Reading the interface of a minibinder against an ApeI dehydratase-like protein

Our target is an ApeI dehydratase-like domain-containing protein, or possibly one domain of it. The site combines the exposed edge of a strand, the start of a helix and the loops around them.

The target sequence: MKKELATEINIIKTETEANIEMTIPSDLFWFQGHFPTQPVLPGVTQLNWVISYAQKLFNSNLSISSIEVVKFQSPILPNDHLKLTLIWDKDTQKLKFTYSFITQYNNNKIASTGKLTLCQ

The starting minibinder, 72 residues long: RKRNLRITIDKEEVRKLKSDKSDPDRAYAFFMGPAGSPLFSEGEEEIILEEIKKAYAEQPNSDTVTFRATLN

Co-folded model of the target and the binder:
């Protein structure tokens, strides 16, 4: 049985926003061979989690239509503590997401961020 | 019908990845991960790789690489 998901610590949501606090298990399937001695979370895994959360929290019938922009600014590593922020605008069908590091310095440094169009 | 994408990756973070691949191949491997991608077909993955190579060639002096694709 392969481990594919982050460990959820807390989820707070409204109809248009969500904040998902998570940690990244070091034994995720996605780290295998990616890369030897320097595990990093793949870009498509980050996107898949965003889409899955949007389906779970906002509308289970959503699918991706386009990736308007995504920026990978800092790698997500094993044991990282993160907040995933989702902002859903059903009238424009735009989903904004931000993965932010939660650290003792409280800088809320961005790991990755982007905007997707999701449609039914 | 067409899916547009625009993706930006920090070049220094790609260079830190310990691999015998070229930088464009390392960036591609970072993005797609070890098991391929549920978001893209094999044909779309090939288009993405070629766009990454092109972006690296066109953007030799920037701190980031930005690639775009229009996919079916």
């Amino acid at each position: 049985m392969k481990k594919e998901l982050a460990t959820e610590i807390n989820i707070i949501k409204t109809e248009t926003e969500a904040n998902i606090e998570m940690t990244i298990p070091s034994d995720l399937f996605w780290f295998q061979g990616h890369f030897p001695t320097q595990p990093v979370l793949p870009g498509v895994t980050q996107l898949n989690w965003v889409i899955s959360y949007a389906q779970k929290l906002f509308n289970s019938n959503l699918s991706i239509s386009s990736i308007e922009v995504v920026k990978f600014q800092s790698p997500i590593l094993p044991n990282d503590h993160l907040k995933l922020t989702l902002i859903w605008d059903k009238d424009t069908q735009k989903l904004k997401f931000t993965y932010s590091f939660i650290t003792q310095y409280n800088n809320n440094k961005i790991a990755s961020t982007g905007k997707l169009t999701l449609c039914q | 019908r067409k899916r547009n994408l625009r993706i930006t990756i920090d070049k220094e973070e790609v260079r830190k990845l310990k691999s015998d691949k070229s930088d464009p191949d390392r960036a591609y491997a970072f993005f797609m991960g070890p098991a391929g991608s549920p978001l893209f077909s094999e044909g779309e993955e090939e288009i993405i790789l070629e766009e990454i190579k092109k972006a690296y060639a066109e953007q030799p002096n920037s701190d980031t690489v930005t690639f775009r694709a229009t996919l079916n």

The binder's first strand pairs with the backbone of target I67, V70 and F72. Its second helix meets target G43 and V44, and the following loop lies across target F29, W30, L47 and N48. All structures and outcomes here are computed from modelled interfaces, not measured. Each variant is built on the running best, initially the starting design, and its changes are kept only if it comes out ahead.

Binder K18, in a loop, only grazes target F35 and T37. Do you think K18F pushes predicted affinity up or down?

Result: Down. The new ring rests on target F35, but binder L17 loses that contact and binder F30 loses its hydrogen bond to target H34. A bulky aromatic may crowd its neighbours here.

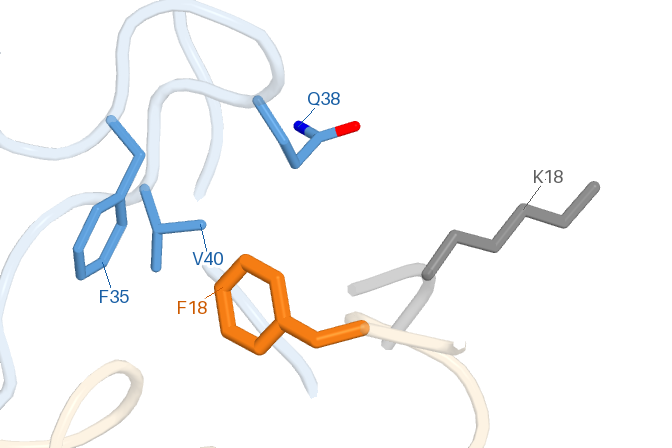
K18F near target F35, Q38 and V40 (blue), with the old binder laid onto the new pose, the old side chain gray and the new one orange. Each close-up shows one of several predicted models, with close polar atoms joined by dashes; the text counts only contacts that most of the models share.

Binder F31, in the second helix, makes backbone hydrogen bonds with target G43 and V44 and packs against them, L47 and F72. Would you say F31L raises modelled binding?

Result: It doesn't; predicted binding is flat. Leucine no longer reaches target L47 but keeps the rest, so a smaller hydrophobic side chain seems sufficient.

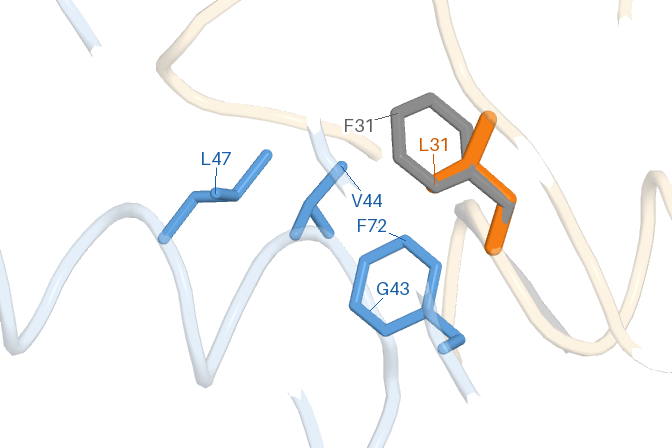
F31L beside target G43, V44, L47 and F72.

Next door, binder F30 touches target F35, V40, G43 and F72, and its backbone bonds to H34 and G43. Can you tell me whether F30W improves or worsens predicted binding?

Result: It improves it, and this variant becomes the running best. Tryptophan keeps the bond to target G43, loses the one to H34, and lies against F72, S74 and P75. Binder I7, D10 and S19 gain contacts with target V70, Q73 and F35, respectively. The broader ring probably covers the surface at the end of the target strand better.

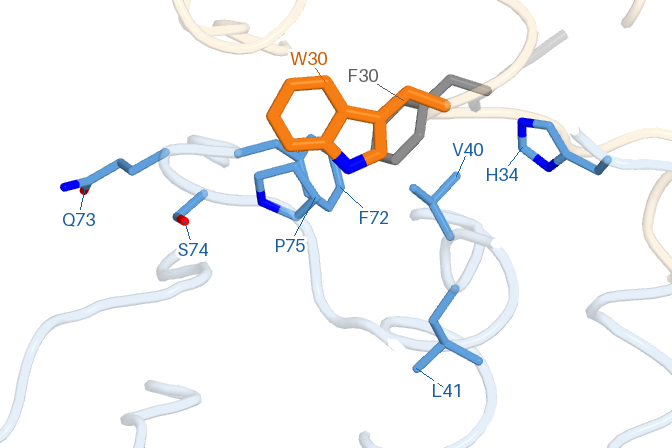
F30W among target H34, V40, F72, S74 and P75.

Binder A35, in the loop after that helix, rests on target F29. Suppose A35N were present: would the model show a poorer binder?

Result: No, one about as good as before. Asparagine still touches target F29, apparently to no extra benefit, while binder I7 slips off target V70.

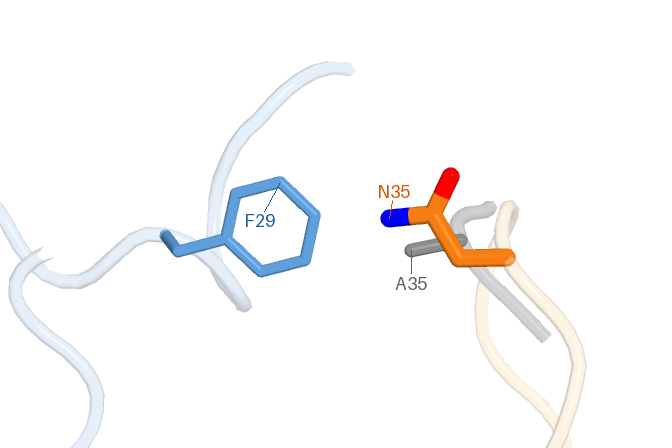
A35N next to target F29.

Binder K18 brushes target F35, T37 and Q38, while binder loop residue P34 sits on target G33 and H34. Which way does K18G/P34V push predicted affinity?

Result: Up, and both changes join F30W in the running best. The glycine backbone bonds to target T37, valine keeps proline's partners, and binder P38 gains target N48, though binder S19 leaves target F35. This variant alone cannot tell us which change matters.

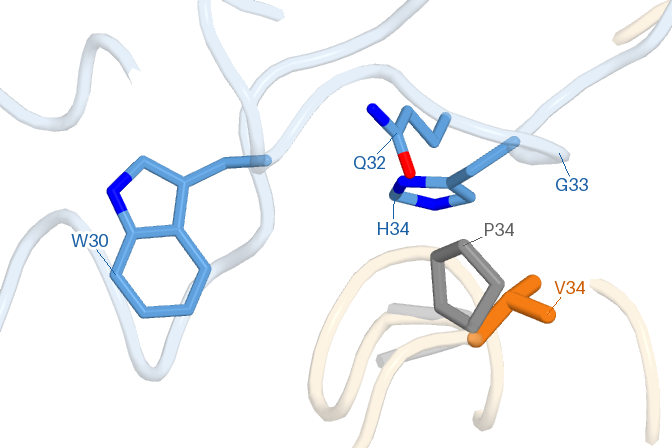
P34V near target W30, Q32, G33 and H34.

In the first strand, binder I7 packs against target V70 and F72, while binder T8 pairs with their backbone and touches target K71. Does I7L/T8Y raise computed binding?

Result: It doesn't; the prediction drops sharply. Both positions keep their partners and tyrosine adds target V69, but binder R6 loses its backbone pairing with target I67, and binder L39 leaves target V44. Isoleucine and threonine are beta-branched residues that favor strands, so replacing both may loosen the pairing.

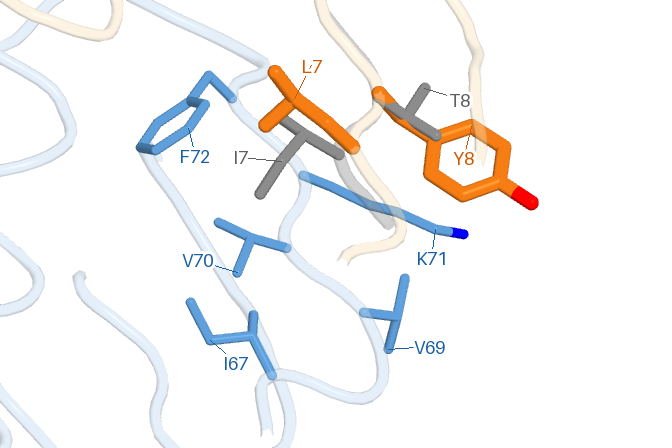
I7L/T8Y along target I67, V69, V70, K71 and F72.

Binder W30 lies against target F72, S74 and P75. Does W30F improve or worsen modelled binding?

Result: It worsens it greatly. Phenylalanine touches target V40 and F72 and regains the backbone bond to H34, but leaves S74 and P75. Binder I7 and D10 also lose their packing against target V70 and Q73, which suggests that tryptophan helps seat the binder's strand.

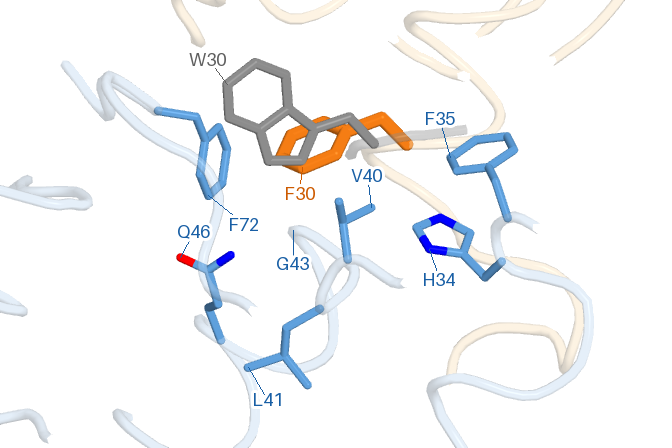
W30F among target H34, F35, V40, G43 and F72.

Binder V34 contacts target G33 and H34. With V34P in place, should we expect a poorer binder?

Result: Yes, a poorer one is predicted. The contacts are unchanged and do not explain it. Proline's ring may restrict the loop's backbone unfavorably.

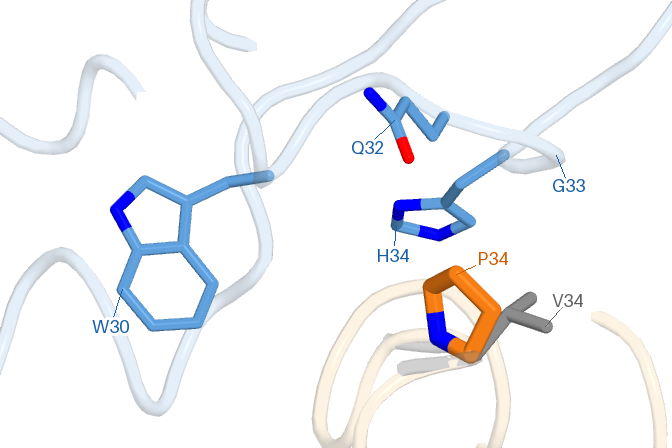
V34P beside target W30, Q32, G33 and H34.

The backbone of binder G18 bonds to target T37. In your opinion, does G18E move predicted affinity up or down?

Result: Neither direction, it seems. Glutamate trades that bond for packing against target F35 and P36, so the bond looks replaceable.

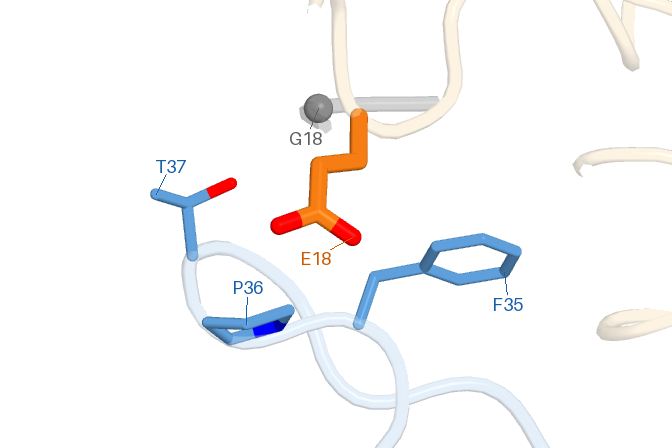
G18E near target F35, P36 and T37.

Return to binder V34, resting on target G33 and H34. Would V34A raise modelled binding?

Result: It wouldn't; the prediction stays level. Alanine touches only target G33, yet does about as well. Avoiding proline here probably matters more than valine's bulk.

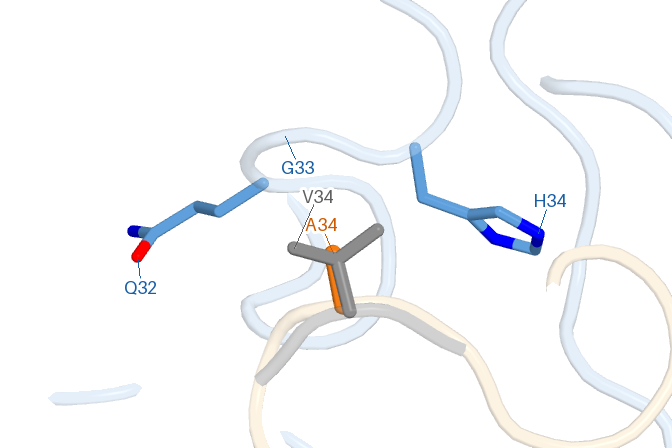
V34A beside target Q32, G33 and H34.

Binder G18 meets target T37 through its backbone alone. Is G18K better or worse for predicted binding?

Result: Neither; it looks neutral. Lysine makes the same backbone bond, and binder S19 regains target F35. Together with V34P, this points to P34V as the useful half of K18G/P34V.

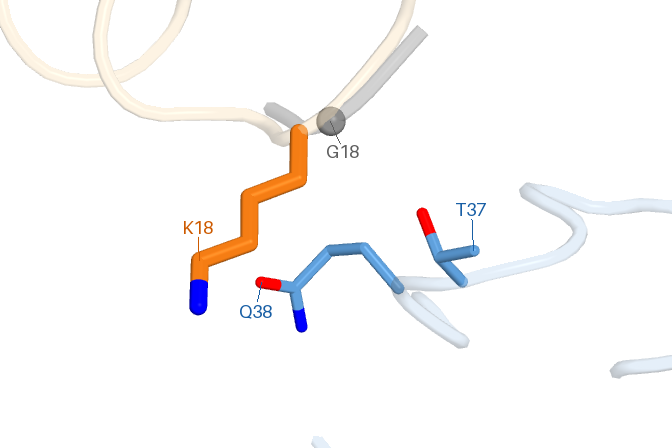
G18K next to target T37 and Q38.

Binder D10, in the first strand, pairs with the backbone of target F72 and touches Q73; binder V34 lies on target G33 and H34. Suppose we make D10S/V34A: is the modelled binder poorer?

Result: No, it is about as good. Serine keeps aspartate's contacts, so the charge seems unnecessary. Alanine gives up target H34 and binder P38 leaves target N48, without evident cost.

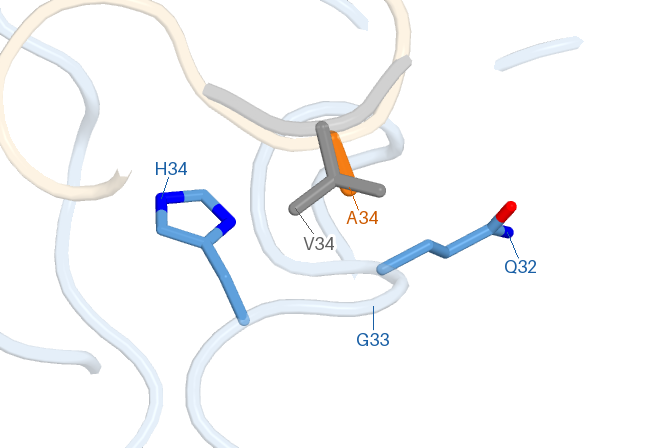
The V34A change of D10S/V34A, with target Q32, G33 and H34.

Binder A35 touches target F29, while binder loop residue P60 has no lasting contact with the target. Where does A35N/P60A send predicted affinity?

Result: Neither up nor down, it appears. Asparagine now hydrogen-bonds to the backbone of target F29 and Q32, and binder S19 replaces binder R26 against target F35. The new bonds may merely repay the cost of taking polar groups out of water.

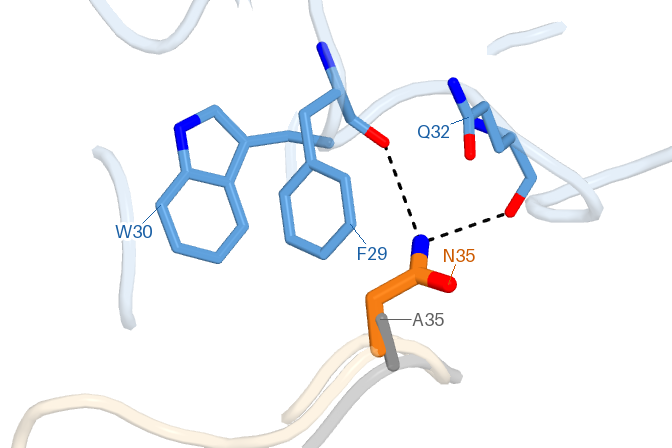
A35N near target F29, W30 and Q32.

In the second helix, binder A29 sits on target F35 and bonds through its backbone to H34, while binder F31 contacts target G43, V44, L47 and F72. Does A29D/F31L raise computed binding?

Result: It doesn't; it lowers it. Aspartate loses the bond to target H34, leucine loses L47, and binder I7 leaves target V70. F31L was neutral on the starting design, so suspicion falls on placing a charge against target F35, although A29D is not tested alone.

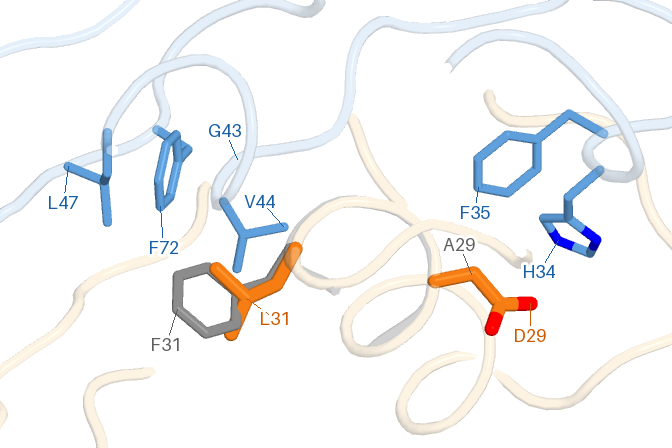
A29D/F31L with target H34, F35, G43, V44, L47 and F72.

Binder D10 meets target F72 and Q73, and binder loop residue P38 nestles against target W30, V44 and N48. Can you tell whether D10Q/P38F helps or harms predicted binding?

Result: It harms it severely. Glutamine makes no stable contact, while phenylalanine turns up at target F72 and P75, taking over the backbone pairing. Binder F31 and L39 lose target L47 and V44, respectively. This suggests a rearranged pose, which we cannot assign to either change alone.

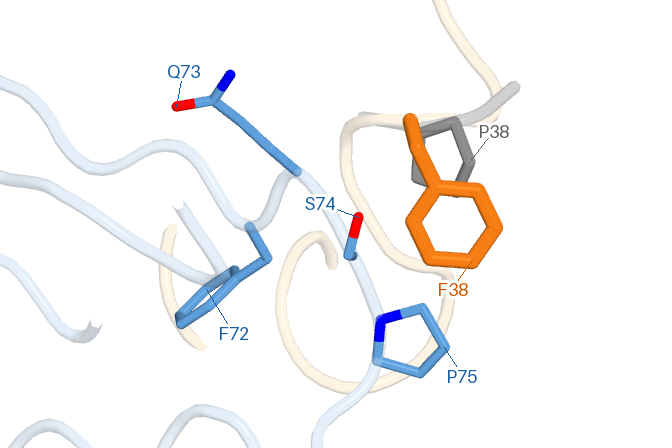
P38F by target F72, Q73, S74 and P75, with the old binder laid onto the new pose.

Binder R1, at the chain's start, makes no consistent target contact, and binder loop residue L39 lies on target V44, L47 and N48. If R1E/L39F were present, would the binder be predicted to be poorer?

Result: Yes, much poorer. Phenylalanine adds target I51 and I64 to leucine's contacts, but binder F31 loses target L47 and binder G18 loses its bond to target T37. The ring may wedge the surfaces apart, though an effect of the charge reversal cannot be excluded.

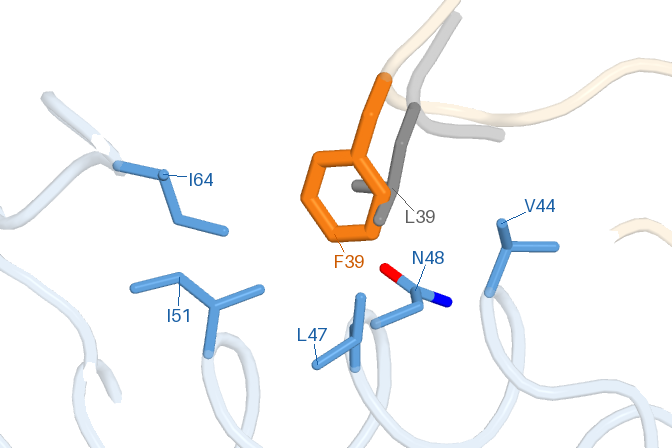
L39F against target V44, L47, N48, I51 and I64.

The best design overall carries K18G/F30W/P34V. It is predicted to bind far better than the start, and its interface is modelled with confidence.

Its sequence: RKRNLRITIDKEEVRKLGSDKSDPDRAYAWFMGVAGSPLFSEGEEEIILEEIKKAYAEQPNSDTVTFRATLN

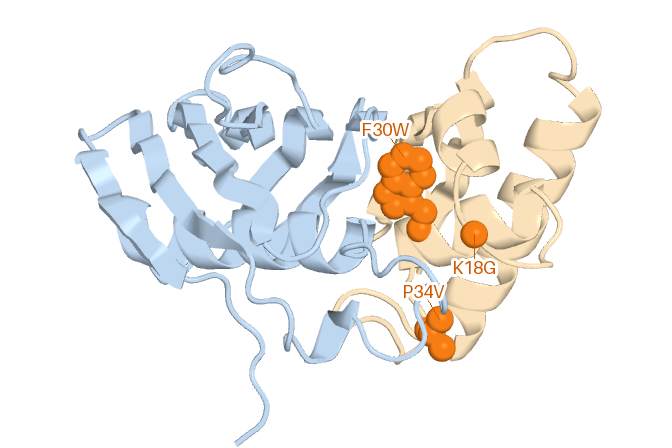
The final complex, with the target pale blue, the binder pale orange and the side chains that differ from the start as orange spheres.

So what does this target want? The predictions favor a binder strand, from N4 to D10, paired with the backbone of target I67, V70 and F72, with beta-branched I7 and T8 retained. In the binder's second helix they favor tryptophan at position 30, against target F72, S74 and P75. Flanking it are a hydrophobic residue at 31, phenylalanine or leucine, and probably a small uncharged one at 29. In the following binder loop they favor valine or alanine at 34, with P38 and L39 kept against target V44 and N48.

Binder position 18 accepts glycine, lysine or glutamate, 35 accepts alanine or asparagine, and 10 appears to accept serine. The predictions argue against phenylalanine at 18 or 30 and proline at 34. Less certainly, since the evidence comes from paired changes, they also argue against aspartate at 29 and phenylalanine at 38 or 39.